# Reading a nanobody interface on a bacterial toxin

## The covered surface

The nanobody lay across a helix, a neighbouring loop and the edge of a sheet on its target, a bacterial toxin. This surface mixed greasy side chains with charged ones and exposed backbone. Nothing here was measured: the structures were computed, and every statement about binding rests on a prediction.

Target: MSKKYFLTRKAAIDFENIIKYTLEEWGLNQVSIYQNQLKNRLNAIVTFPDLGRKHPKLTTDIYYVSEGKHYIFYRQCDDGIEILRFLHHQMDIIKHISDEL

Starting nanobody: QVQLQESGGGLVQPGGSLTLSCAASGYTISNYKVGWFRQAPGKENEGVAAIRVRDGRTTYADSVKGRFTISRDNAKDTVYLRMNSLKPEDTAIYYCASFNPDPDSDDDRDYWGQGTQVTVSS

Modelled complex:
Amino acid sequence: MSKKYFLTRKAAIDFENIIKYTLEEWGLNQVSIYQNQLKNRLNAIVTFPDLGRKHPKLTTDIYYVSEGKHYIFYRQCDDGIEILRFLHHQMDIIKHISDEL
Amino acid sequence: QVQLQESGGGLVQPGGSLTLSCAASGYTISNYKVGWFRQAPGKENEGVAAIRVRDGRTTYADSVKGRFTISRDNAKDTVYLRMNSLKPEDTAIYYCASFNPDPDSDDDRDYWGQGTQVTVSS
């Protein structure tokens, strides 16, 4: 596969915070499990980015999938997908993603 | 209660064929997008084939085009992956997953199966 995923600055921070929180709450073994699950989800959607769903109140070029307690928001670009945010299911999606757009 | 289950994996020689099944229970798969994915030892997960079940539109990874065929049987809530001309590089755990395309649905979860092993070795 020549296509890849790329994290925005905010997405990278989101990912680091998820890892930090998981370590503090659940320990290193759960960090390894959840980190691999998130990365596997990202690699899966690179091949077929239109498998994700659209949010009815976001622009039509933004898709998302879920893994564990988080949504992964992304858009398609020429050489892969751009990961916009990892947002916890309980967060206000519109509020937190509108600044990135 | 809601699950996907893969079956049909096994050991096969290079050049052989195998058909995987992905059966849905607890929901009707016909309104979903379904994909097959695989992960080989030491490698990252990758997409193999996908189908939009409602209209039957298919997409394939370049590495499997012409060798693999994804299909559906809505009466059985099952999606199939027919794999022909198998190569050692196709050795992996194969997973199916379903994705709800309805943007207005309250059910925004993706469902993944447990995986089935395919080994291509002489």

Numbering runs sequentially along each chain, without an antibody scheme, and residues are the binder's unless marked as the target's. At the start, framework residues covered the target's helix from Asn40 to Thr47, CDR1 and CDR2 met its Phe48, Asp50 and Leu51, and CDR3 reached its Leu51, Arg53, Pro56, Ser66 and Tyr71. Each step edited the incumbent, the best design so far, and was compared with it.

## CDR3 and the surroundings of target Arg53

Step 1, V34F + R109L, left predicted affinity about the same. In CDR1, Val34 had no stable contact, and Phe34 only grazed target Leu51. In CDR3, Leu109 brushed target Arg53 and Ser66 as the arginine had, along with target His89. Both positions seemed marginal, and neither edit was kept.

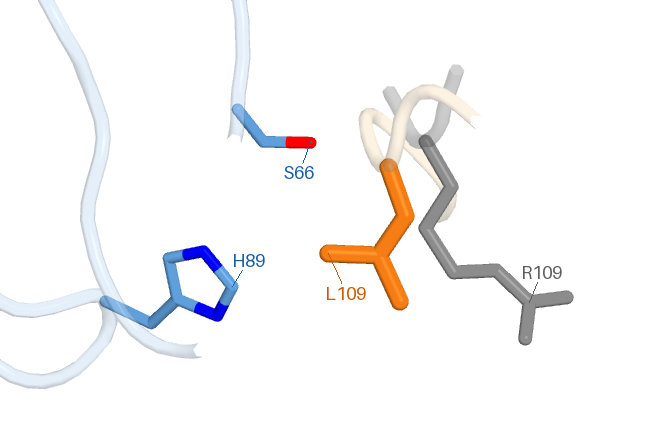
R109L near target Ser66 and His89, with the old side chain gray, the new one orange and target residues blue. Here and below, any dashes link polar atoms that lie close in one sampled model; a bond that most other predictions lack is treated as absent in the text.

With N100D + P101Q in step 2, predicted binding was stronger. Pro101 had made no lasting contact, whereas Gln101 hydrogen-bonded to the backbone of target Leu51. Asp100, like the asparagine, only skimmed target Arg53, though it brought a complementary charge. Asp108 also gained a salt bridge to that arginine. The credit could not be divided here, and both edits entered the incumbent.

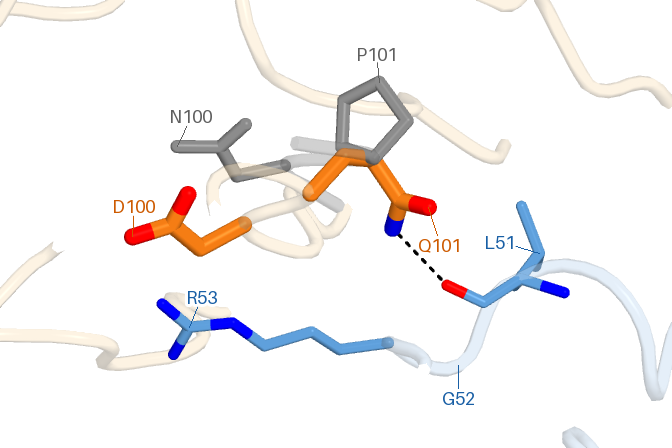
N100D + P101Q beside target Leu51, Gly52 and Arg53.

Step 3 tried P103E + D108R, and predicted affinity was far lower. Pro103 had rested on target Pro56, while Asp108 had paired with target Arg53 and hydrogen-bonded to target Tyr71. The variant could not be placed with confidence. Setting arginine against arginine may have been costly, but so may losing the proline.

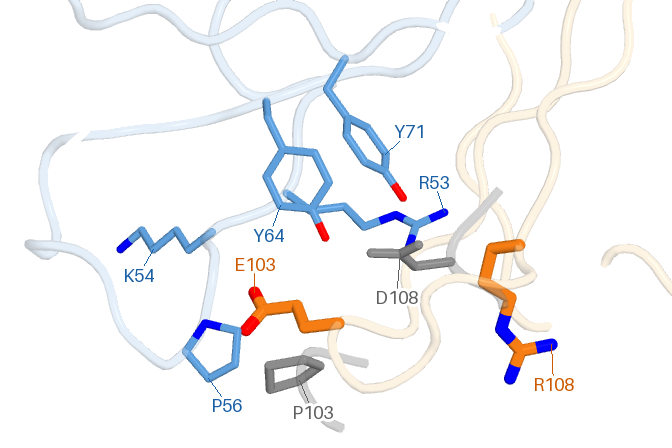
P103E + D108R among target Arg53, Pro56 and Tyr71.

## CDR1, CDR2 and the target's Asp50 loop

In step 4, K33N was predicted to be helpful. Lys33 in CDR1 had hydrogen-bonded to the backbone of target Asp50. The shorter Asn33 bonded to the backbone of target Leu51 instead and still lay against that leucine. Arg52 and Arg57 in CDR2 now formed salt bridges with target Asp50, although Phe37 lost its packing on the leucine. A compact, neutral amide apparently suited this loop better, and the edit was carried forward.

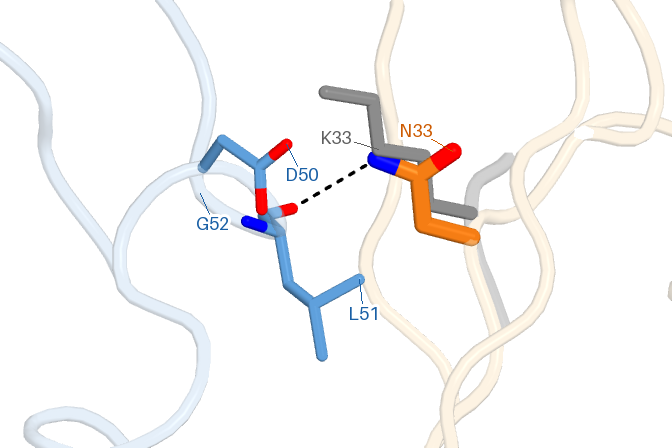
K33N beside target Asp50, Leu51 and Gly52.

G35L + R57W, in step 5, was predicted to bind much worse. Gly35 had sat just within reach of target Leu51, and Arg57 had formed a salt bridge with target Asp50. No reliable pose emerged. Crowding at the glycine and loss of the charge pair were both plausible causes.

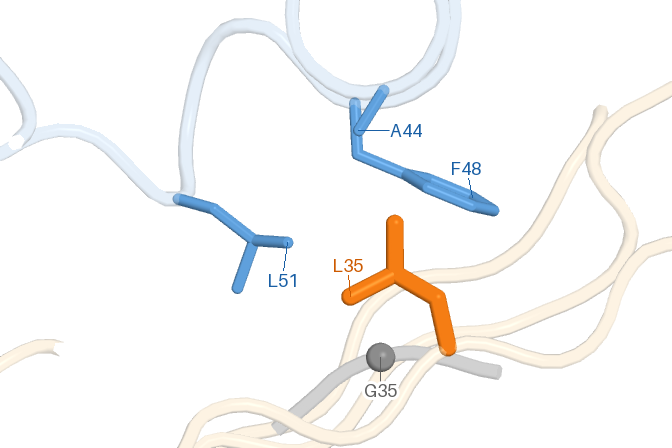
G35L near target Ala44, Phe48 and Leu51.

Step 6 combined R52H + Q101Y, and predicted binding was weaker. His52 lay against target Asp50 and Leu51 without the arginine's salt bridge. Tyr101 gave up the glutamine's bond to the backbone of target Leu51 and only grazed target Arg53. Polar contacts changed at both sites, so neither could be blamed alone.

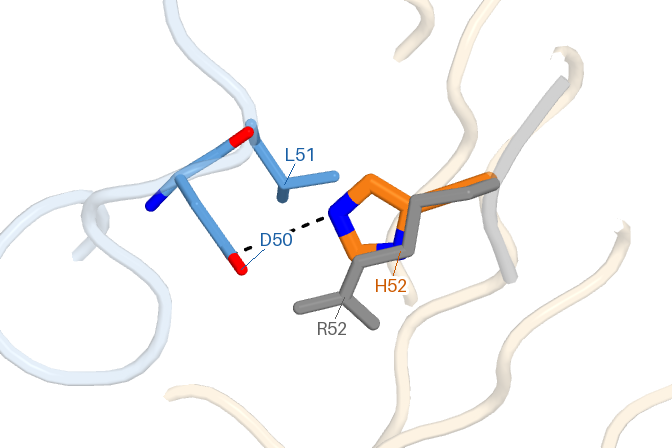
R52H beside target Asp50 and Leu51.

S105E, in step 7, was predicted to be harmless but no help. Neither serine nor glutamate held a contact from this part of CDR3. Contacts elsewhere shifted, including loss of the bridge from Arg57 to target Asp50, with no net effect, and Ser105 stayed.

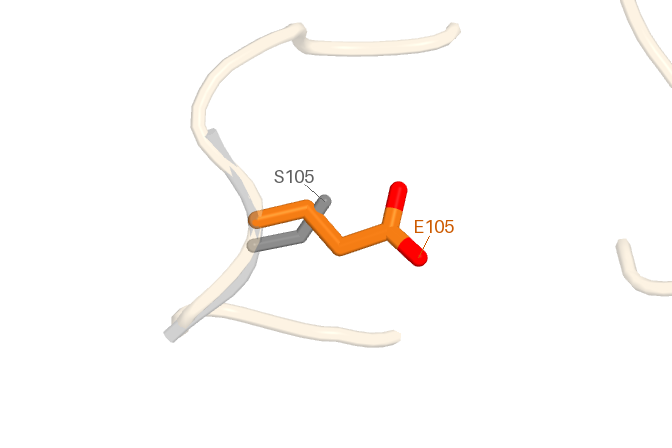
S105E, with no target residue close enough to be drawn.

For R52Y in step 8, predicted affinity was higher. Tyr52 replaced the salt bridge to target Asp50 with a hydrogen bond and packed against both that aspartate and target Leu51. Phe37 regained the leucine too. Tyrosine offers a polar tip on a broad ring, which probably suited a spot where an acid adjoins a greasy side chain. This design became the incumbent.

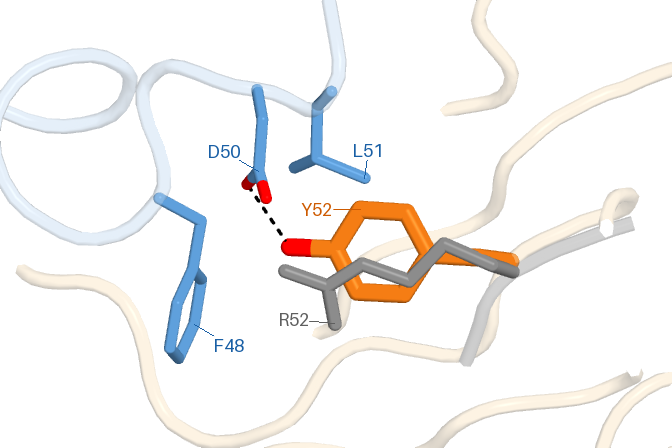
R52Y beside target Phe48, Asp50 and Leu51.

## Around target Phe48 and out along CDR3

Step 9, V34F + S105E, made no real difference to predicted binding. Phe34 merely brushed target Leu51, as the valine did. Glu105 now reached the target, bonding through its backbone to target Tyr71 and lying against target Ile93. However, framework contacts with target Asn43, Thr47 and Leu51 disappeared, perhaps cancelling the gains. The edits were dropped.

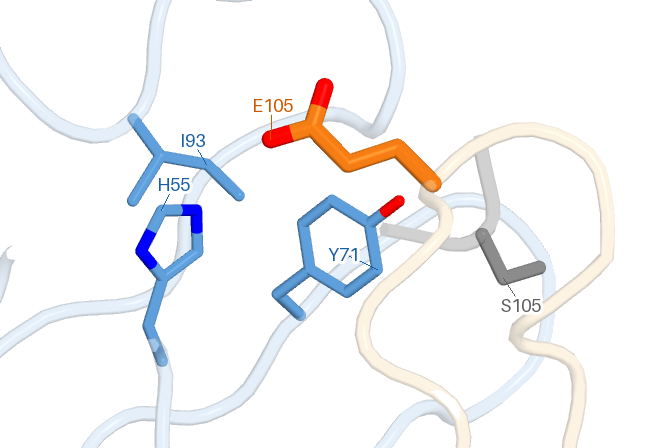
S105E near target His55, Tyr71 and Ile93, with the old binder laid onto the new pose.

In step 10, A50R was predicted to be very harmful. Ala50 in CDR2 had nestled against target Phe48 and Leu51, and the variant had no trustworthy pose. A long, charged side chain probably could not fit where a methyl group had met this hydrophobic pair.

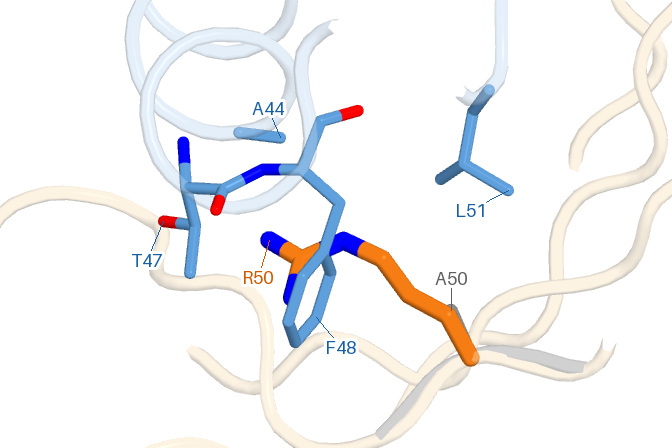
A50R near target Ala44, Thr47, Phe48 and Leu51, with the variant laid onto the earlier design's pose.

R109L came alone in step 11, and predicted affinity held level. Arginine had skimmed target Arg53 and Ser66, and leucine skimmed target Ser66 and His89. Even with a restored salt bridge from Asp108 to target Arg53, there was no benefit, so Arg109 remained.

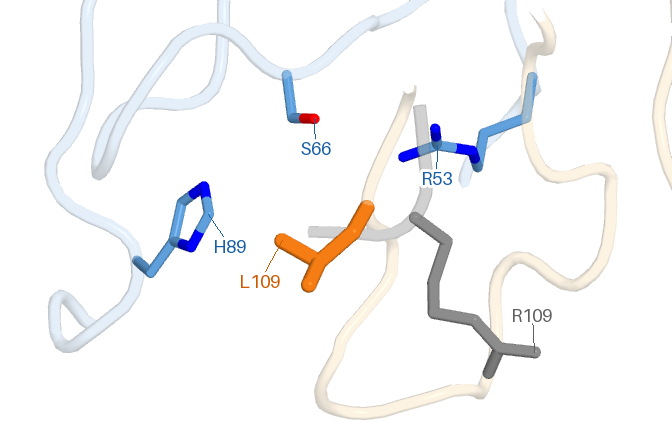
R109L near target Arg53, Ser66 and His89.

Step 12 applied S105E to the Tyr52 incumbent, with predicted binding unchanged. Neither side chain engaged the target steadily, so the added charge presumably faced solvent. It was not adopted.

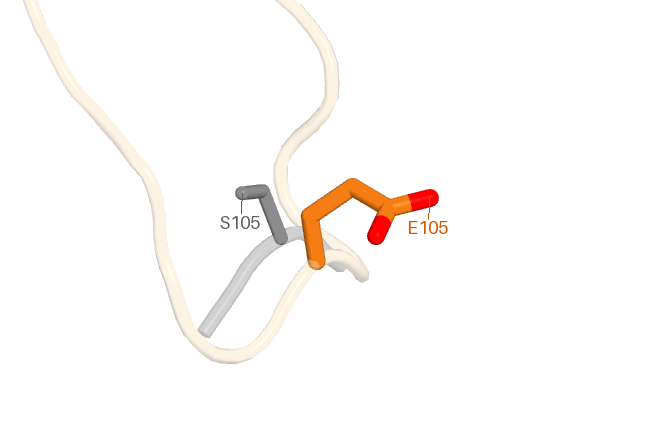
S105E, with no target residue near enough to appear.

D106E, in step 13, was predicted to bind about as well as the incumbent. Asp106 had only grazed target Tyr71, and the longer glutamate held no contact, while Asp108 gained a hydrogen bond to that tyrosine. This stretch of CDR3 appeared tolerant, and Asp106 stayed.

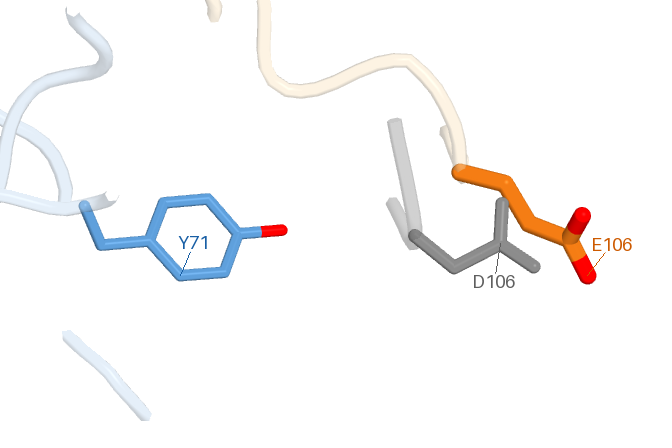
D106E near target Tyr71.

## The rim of target Leu51 and the adjoining strand

With F99L in step 14, predicted binding was far weaker. Phe99 in CDR3 had spanned target Leu51 and Val65, but leucine reached only the former. The binder shifted, and Gln101 lost its bond to the backbone of target Leu51. Hydrophobic character alone seemed insufficient, and the ring's reach probably helped hold the pose.

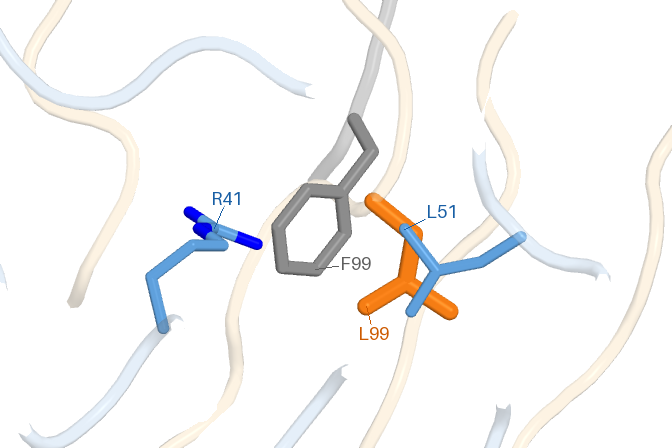
F99L near target Arg41 and Leu51, with the old binder laid onto the new pose.

Step 15, Q101P, was predicted to be harmful. Proline has no hydrogen-bond donor, and it traded the bond to the backbone of target Leu51 for a glancing touch on target Arg53. Asn33 lost its bond to that backbone too. Because Asp100 remained, this reversal showed that Gln101 contributed in its own right.

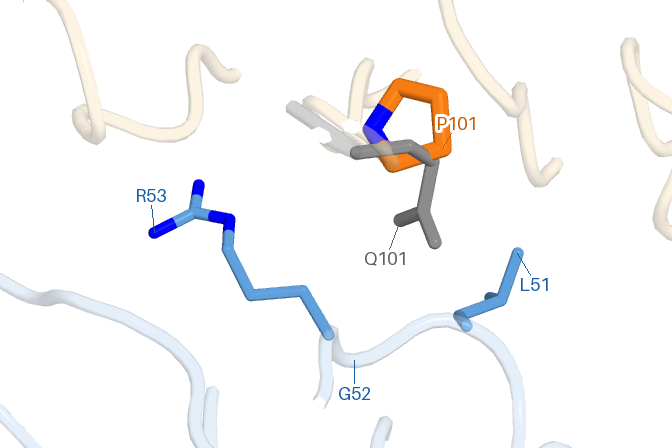
Q101P beside target Leu51, Gly52 and Arg53.

Predicted affinity was much lower for Y52V in step 16. Valine made no stable contact, losing both the hydrogen bond to target Asp50 and the packing on target Asp50 and Leu51. Arginine, histidine and tyrosine had all reached the aspartate, so valine was probably too short.

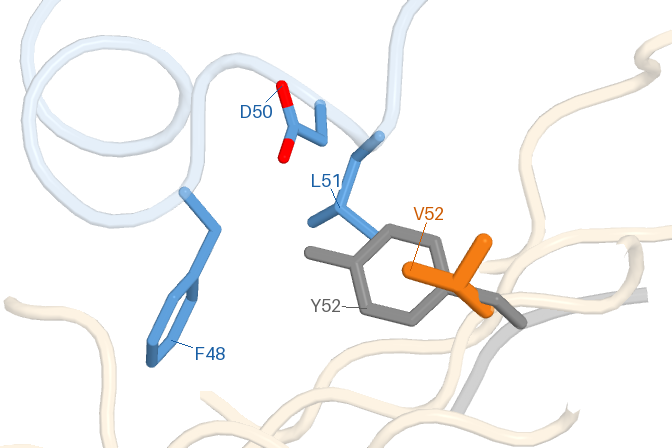
Y52V near target Phe48, Asp50 and Leu51.

G35N, in step 17, was predicted to bind far worse. Gly35 had bordered target Leu51, and the asparagine variant could not be confidently positioned. Together with the earlier variant carrying leucine here, this suggested that there was little room for a side chain, polar or greasy.

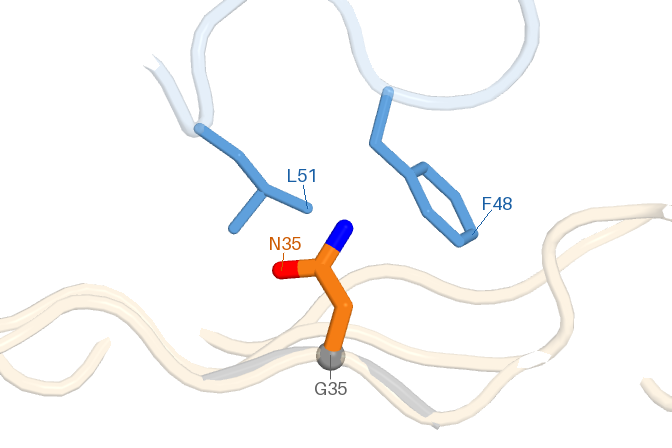
G35N near target Phe48 and Leu51, with the variant laid onto the earlier design's pose.

Step 18 paired V34I + Q101Y, and predicted binding was weaker. Ile34 lost the valine's faint touch on target Leu51. Tyr101 again lacked the bond to that leucine's backbone and only brushed target Arg53. Position 101 was the likelier cause, since proline there had also lost this bond and lowered predicted affinity, though an effect of Ile34 could not be excluded.

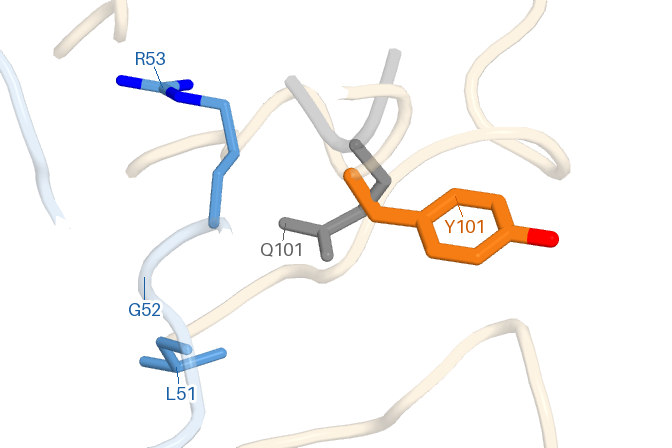
Q101Y beside target Leu51, Gly52 and Arg53.

In step 19, D110Y gave a far lower predicted affinity. Asp110 in CDR3 had formed a salt bridge with target Arg53 and a hydrogen bond to the backbone of target Ser66. Tyrosine lost both, instead packing on target Arg41, Val65 and Ser66 and bonding through its backbone to target Arg41. Framework contacts with target Asn43 and Leu51 also went. The extra packing apparently could not replace a well-placed carboxylate.

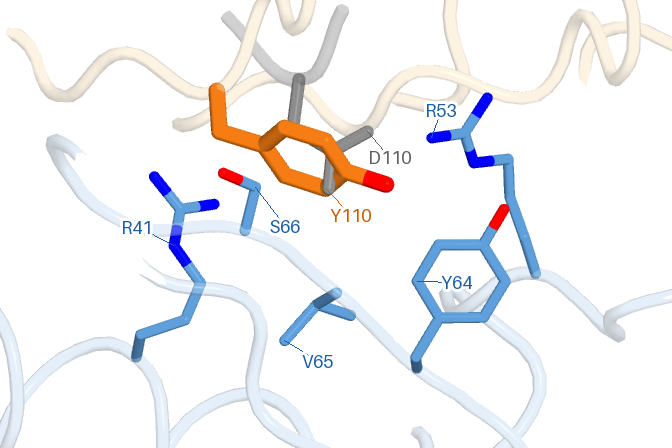
D110Y among target Arg41, Arg53, Val65 and Ser66.

## The whole interface

The best design was the incumbent from step 8, carrying K33N + R52Y + N100D + P101Q. It was predicted to bind far better than the starting nanobody, with moderate confidence in the modelled interface.

Final nanobody: QVQLQESGGGLVQPGGSLTLSCAASGYTISNYNVGWFRQAPGKENEGVAAIYVRDGRTTYADSVKGRFTISRDNAKDTVYLRMNSLKPEDTAIYYCASFDQDPDSDDDRDYWGQGTQVTVSS

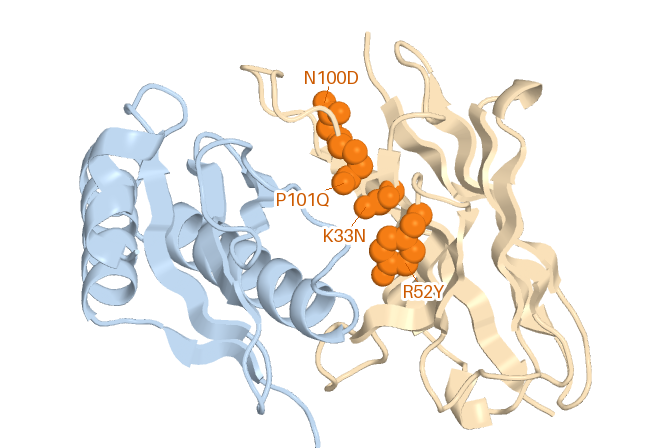
The whole final complex, with the target pale blue, the binder pale orange and side chains that differ from the start as orange spheres.

## What the target wants from a binder

The predictions favored a close fit around target Leu51. Amides at binder positions 33 and 101 bonded to its backbone, and an aromatic ring at 99 linked it to target Val65. Tyrosine at 52 covered the leucine while hydrogen-bonding to target Asp50. Beside the leucine and target Phe48, the favored residues were small, Gly35 and Ala50.

Around this centre, the predictions favored an acid at 110 for target Arg53. Arg57 on target Asp50, Pro103 on target Pro56 and Asp108 were best retained, though each was changed only alongside another edit. Framework residues Phe37, Glu44, Gly47 and Trp112 covered the target's helix but were never varied. The edits tried at 34, 105, 106 and 109 offered no predicted gain.

The changes to avoid, by these predictions, were adding bulk at 35 or 50, shrinking the rings at 52 or 99, and trading the polar contacts at 101 or 110 for side chains that could not reproduce them.